The surface that the binder covered on its target, a C2H2-type domain-containing protein from Micromonospora, combined β-strands with neighbouring loops. The strands presented a tryptophan and a histidine among other side chains, one loop offered a hydrophobic run of prolines, valines and methionines, and several arginines supplied positive charge. The binder was a 75-residue minibinder with three helices. Every structure and every effect on binding described here was a computational prediction, and none was measured.

Target sequence: MSAMRHTIRPFGVTAHPEWCAPDRCGYLVPPVMAHMARRHRGQMHRVGDSRASGVVATYLIAADGLGPMVGVHATCRAGNTWAELTLPQAADLAEHLLGLLEQAAGDQGADDE

Starting design: SELERELVDWLRFELKQHLAVDLEDGNEENADPDLRRMAIRFIRSYAAYMYPQVPEDYRALALAFFERQVARFAQ

Each variant was made from, and compared with, the best design so far, termed the parent. Substitutions always refer to the binder.

## Variant 1: Y49L

Y49L, in helix 2, underperformed the starting design in silico. The tyrosine had rested against target W82 and hydrogen-bonded to target E84, whereas the leucine variant could not be placed reliably on the target. Leucine is shorter and lacks both ring and hydroxyl, so either interaction might have suffered.

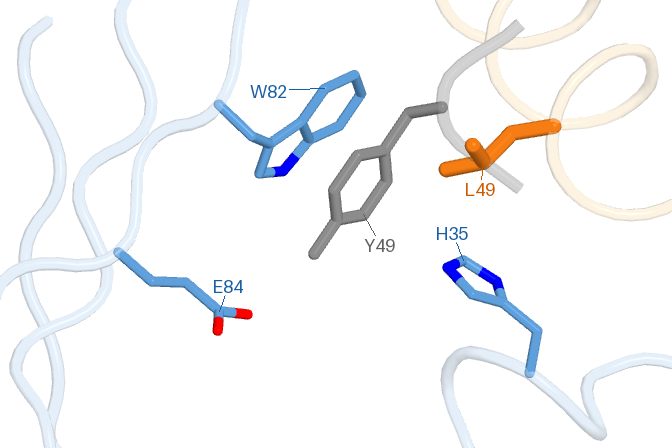
Y49L near target H35, W82 and E84, with the old side chain in gray, the new one in orange and target residues in blue. In every panel, a dashed line is a polar contact in that particular model; a bond that most other predictions lack is treated as absent in the text.

## Variant 2: W10F

The helix 1 substitution W10F performed on a par with the parent in silico and was not retained. Tryptophan had lain against target M33; phenylalanine kept that contact and added target V29, while binder L7 also reached M33. A smaller aromatic ring apparently sufficed on this hydrophobic loop.

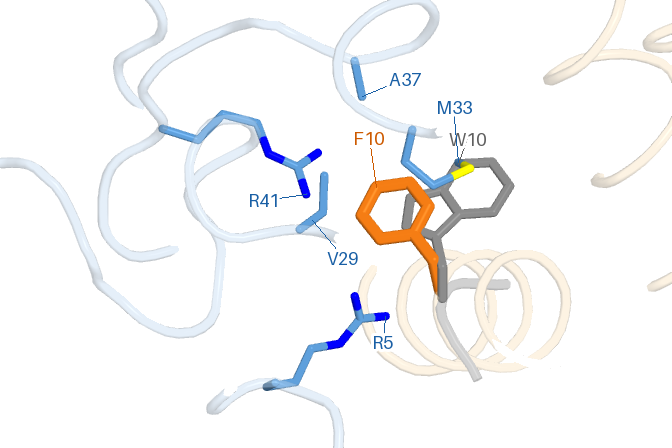
W10F beside target V29, M33, A37 and R41.

## Variant 3: W10S and Q17Y

Together, W10S and Q17Y underperformed in silico, and no dependable binding geometry emerged. In the parent, W10 had covered target M33, while Q17, also in helix 1, had hydrogen-bonded to target R24, touched M44 and made a backbone hydrogen bond to R46. Serine offers little hydrophobic surface and tyrosine is much bulkier than glutamine, so either could have been responsible.

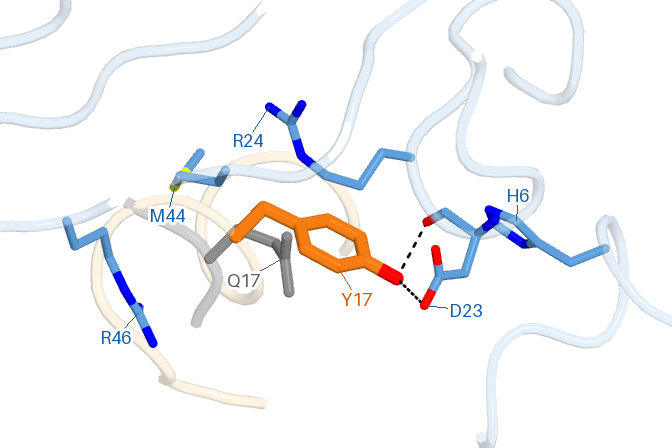
Q17Y among target D23, R24, M44 and R46.

## Variant 4: Y49K

With Y49K, performance in silico was essentially unchanged, and the parent was kept. Lysine still lay against target W82 but made no bond to E84. The binder shifted, gaining contacts with target P31, M33 and V29, while its H18 lost target M44, Y59 and a hydrogen bond to H73. The long methylene chain of lysine may have stood in for the ring.

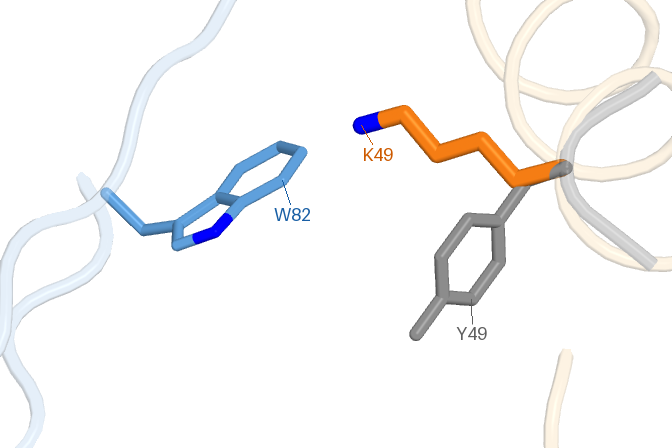
Y49K at target W82, with the old binder laid onto the new pose.

## Variant 5: Q17I

The parent outperformed Q17I in silico. The variant had no well-defined position on the target, so its contacts could not be read. Isoleucine cannot reproduce the hydrogen bond from glutamine to target R24, which suggested that this position benefited from a flexible polar side chain.

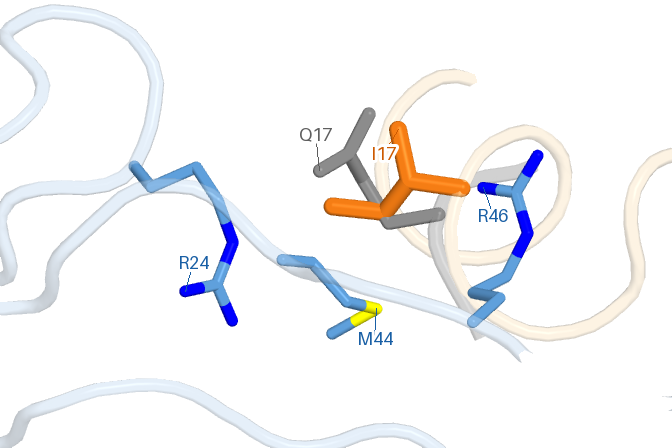
Q17I near target R24, M44 and R46.

## Variant 6: Y49I

Y49I underperformed in silico and yielded no trustworthy model of the complex. Both branched aliphatic replacements for this tyrosine had now fared poorly, whereas lysine had been tolerated. Reaching target W82 therefore seemed more important than hydrophobicity alone or the bond to target E84.

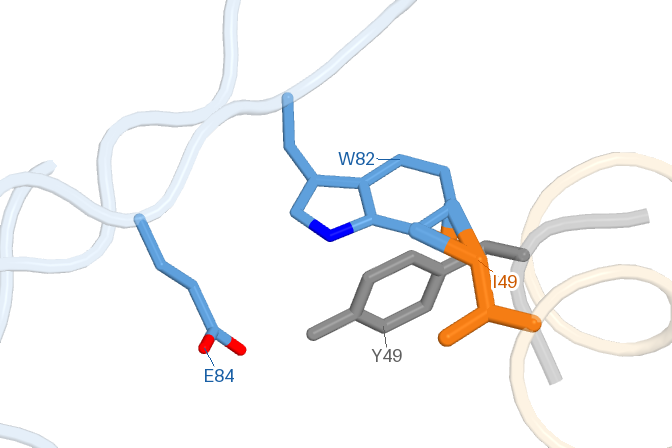
Y49I beside target W82 and E84.

## Variant 7: D22L

D22L, in helix 1, outperformed the parent in silico by a large margin and became the new parent. Aspartate had made no persistent contact, while leucine formed a backbone hydrogen bond to target S50. The binder shifted, bringing its L3, L7 and W10 onto target P31, M33 and M36, respectively. Binder Q17 and H18 lost target M44, and Q17 also lost its backbone bond to R46.

A backbone bond does not require leucine, so the local contact explained little. Replacing a charge that is costly to bury may have let the helix settle more favorably.

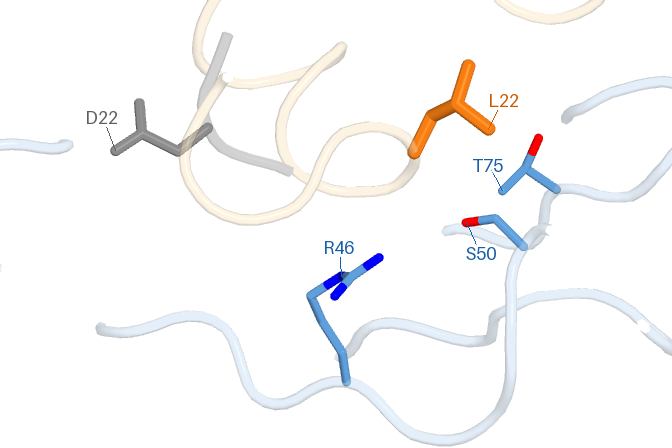
D22L near target R46, S50 and T75, with the old binder laid onto the new pose.

## Variant 8: E6Q

E6Q matched the new parent in silico and was set aside. Glutamate and glutamine both merely grazed target P30 and P31, so the charge at this peripheral helix 1 position appeared to matter little.

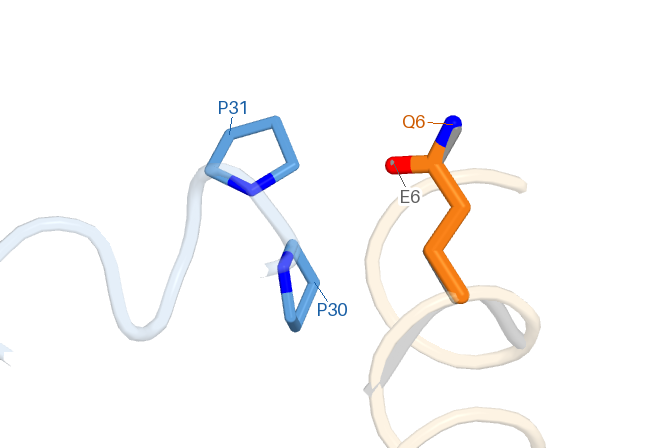
E6Q beside target P30 and P31.

## Variant 9: F42E and Q53L

The helix 2 pair F42E and Q53L outperformed the parent in silico, and both were carried forward. Phenylalanine had leaned on target H73 and N80; glutamate hydrogen-bonded to H73, T75 and N80. Leucine at position 53 preserved the backbone bond to target H35 and the contact with M36. Elsewhere, binder L22 traded its bond to target S50 for contact with T75, binder M38 gained both of those residues, and binder W10 and V21 lost target M36 and M44, respectively.

A carboxylate plausibly suited this cluster of hydrogen-bond donors, although neither substitution was tested alone.

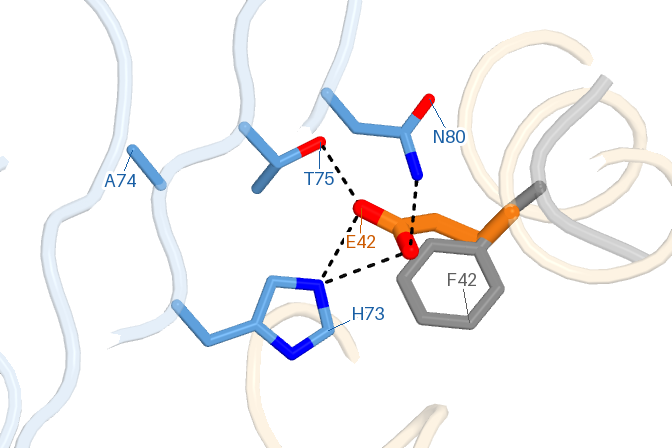
F42E among target H73, A74, T75 and N80.

## Variant 10: L35H

L35H made no appreciable difference in silico and was not adopted. This helix 2 leucine had only brushed target S50, and histidine lay just as loosely near S50 and R51, consistent with a position at the rim. Binder Q17 lost a hydrogen bond to the backbone of target D23 without evident cost.

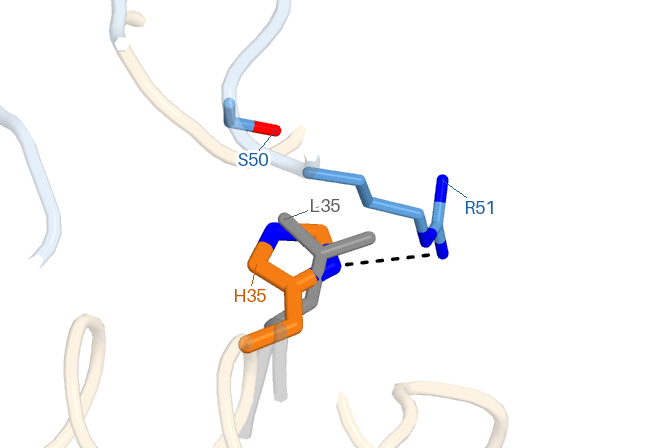
L35H near target S50 and R51.

## Variant 11: L3T and F13Y

Combining L3T and F13Y in helix 1 left performance level in silico, and the parent stood. Threonine kept target V32 but lost P31. Phenylalanine had covered target D23, R24 and C25, whereas tyrosine touched C25 and hydrogen-bonded to the backbone of D23 and C25. Binder W10 also regained target M36. The substitutions could have been individually neutral or mutually offsetting.

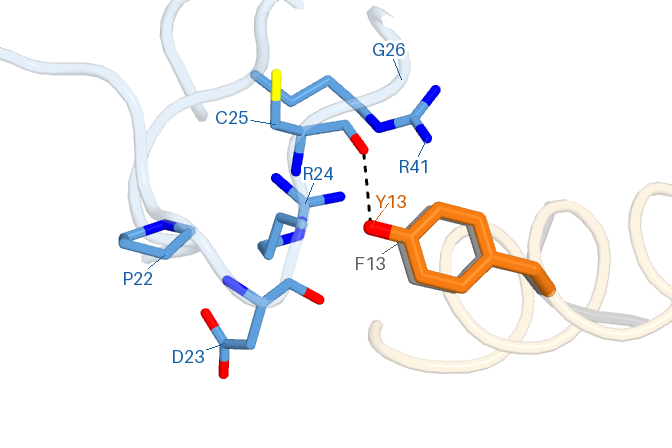
F13Y alongside target D23, R24, C25 and G26.

## Variant 12: M38L and L53K

M38L with L53K neither outperformed nor underperformed in silico, and neither was kept. In helix 2, methionine had spanned target S50, T75 and C76, while leucine reached only S50. Lysine at position 53 retained the contacts with target H35 and M36, suggesting that the backbone and an aliphatic stem were enough there.

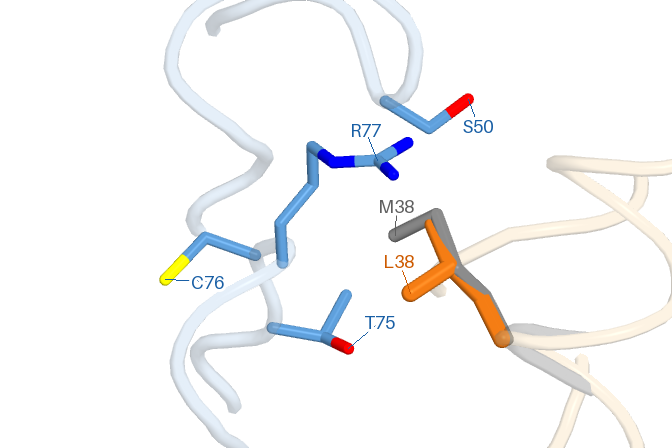
M38L near target S50, T75, C76 and R77.

## Variant 13: E42R and L53I

The variant carrying E42R and L53I underperformed in silico. Arginine still hydrogen-bonded to target H73 and N80 but not to T75, while isoleucine preserved the contacts of position 53. Among other rearrangements, binder H18 lost target H73 and binder V21 lost target T75. The larger, positive side chain may have crowded its neighbours, though a β-branched isoleucine could also have strained the helix.

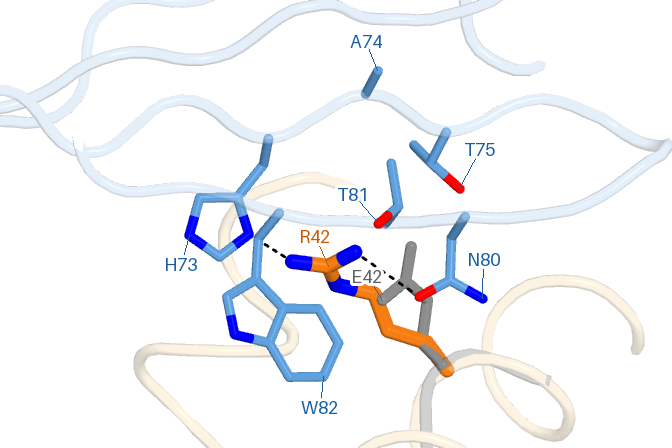
E42R among target H73, T75, N80 and W82.

## Variant 14: E42Q and P55D

E42Q and P55D together underperformed by a wide margin in silico. Glutamine kept the hydrogen bond to target T75 but lost those to H73 and N80. In the loop after helix 2, proline had contacted target V32 and H35; aspartate kept V32, adding a bond between the backbones, but lost H35. Binder L3, V21 and M38 also lost contacts, although W10 and V21 gained others. A thinner polar network, a more flexible loop or both could have accounted for the decline.

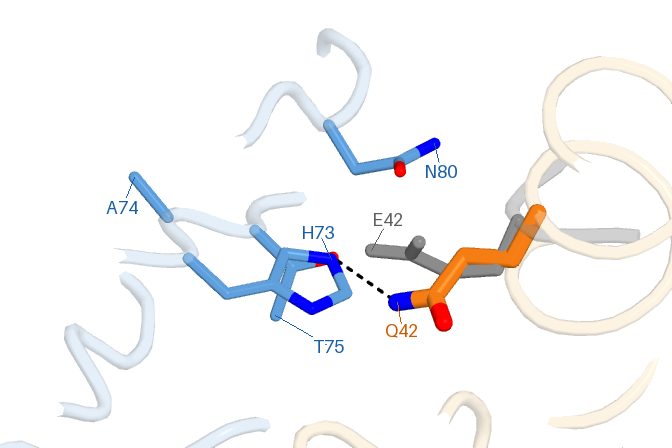
E42Q beside target H73, A74, T75 and N80.

## Variant 15: F13N and E42A

In silico, F13N with E42A underperformed the parent. Asparagine only skimmed target D23, C25 and R41, where phenylalanine had lain firmly on the loop. Alanine touched target N80 but formed none of glutamate's hydrogen bonds. Binder H18 gained a bond to N80, yet binder S45 lost target N80 and W82, and binder M38 lost target T75. Both substitutions removed interactions, so their effects could not be separated.

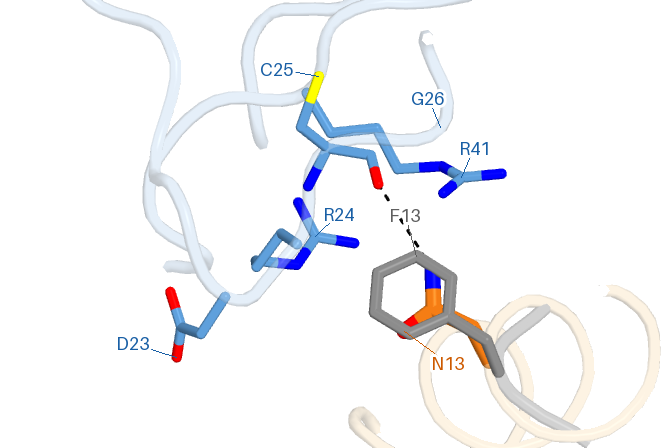
F13N near target D23, R24, C25 and R41.

## Variant 16: L7Y and E14V

L7Y and E14V, both in helix 1, underperformed in silico. Tyrosine retained leucine's contacts with target V32 and M33, but valine scarcely reached target R41, with which glutamate had formed a salt bridge. Loss of that charge pair was a plausible cause, although the bulkier tyrosine and altered packing at binder L3, W10 and F13 may have contributed.

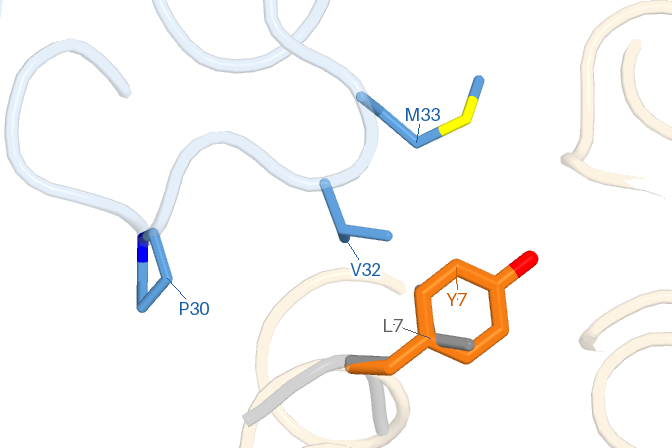
L7Y beside target P30, V32 and M33.

## Variant 17: L7W and E14W

The double substitution L7W and E14W underperformed severely in silico. Tryptophan at position 7 kept target V32 but lost M33, and that at position 14 lay against target G26 and R41 in place of the salt bridge. Binder L3 and V54 lost target P31 and M33, respectively. Added bulk apparently did not compensate for the charge pair and may have disturbed packing on the hydrophobic loop.

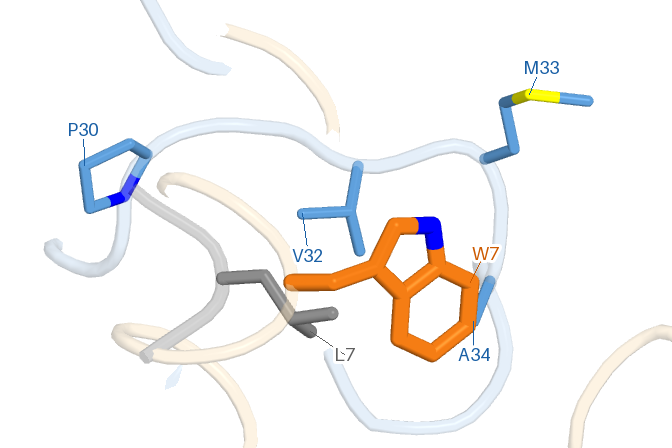
L7W near target P30, V32, M33 and A34.

## Variant 18: F13Y

On its own, F13Y performed comparably to the parent in silico and was not retained. Tyrosine kept phenylalanine's contacts with target R24 and C25 and hydrogen-bonded to the backbone of D23, R24 and C25. These bonds brought no predicted advantage, perhaps because they merely replaced bonds to water.

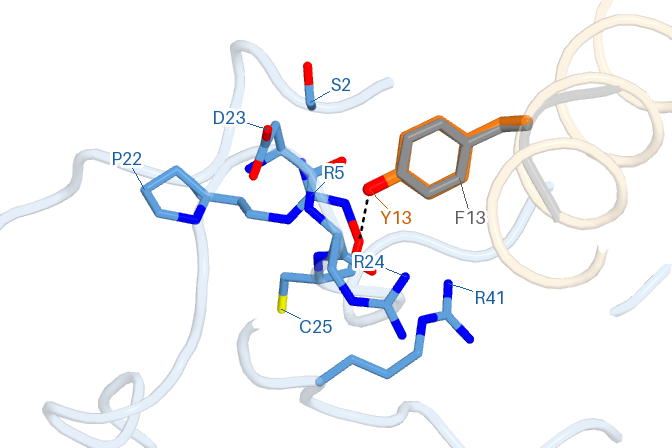
F13Y among target D23, R24, C25 and R41.

## The resulting design

The best design overall was variant 9, which carried D22L, F42E and Q53L. It far outperformed the starting design in silico, and its interface was modelled with confidence.

Final sequence: SELERELVDWLRFELKQHLAVLLEDGNEENADPDLRRMAIREIRSYAAYMYPLVPEDYRALALAFFERQVARFAQ

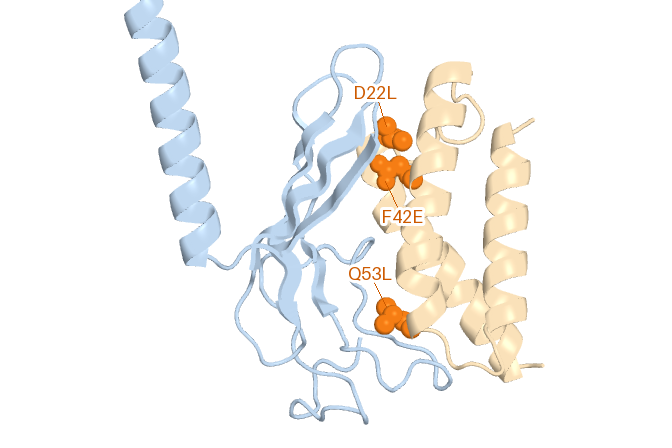
The whole final complex, with the target in pale blue, the binder in pale orange and the side chains that differ from the start as orange spheres.

Over the target's strands, the predictions favored hydrophobic packing beside a polar network. Leucine in place of aspartate at binder position 22 was the only gain traced to a single substitution, and it ultimately lay with binder V21 and M38 against target T75. Binder E42 bonded to target H73, T75 and N80, and every variant that replaced it underperformed, though each carried a second substitution. Binder H18, S45 and Y49 contacted target W82, with position 49 accepting tyrosine or lysine but not leucine or isoleucine.

On the target's loops, the favored design placed binder L3, L7, W10 and P55 against the hydrophobic run, with an aromatic ring at position 13 over target D23 to C25. Target arginines were met by acidic or polar partners: binder E14, D32, D34 and Q17 faced target R41, R51, R77 and R24, respectively, although D32 and D34 were never varied. Binder positions 6 and 35 tolerated the changes tried. The predictions argued against isoleucine at position 17 and, less certainly because the substitutions were paired, against removing the acids at 14 and 42, enlarging L7, placing small polar residues at 10 or 13, or exchanging P55 for aspartate.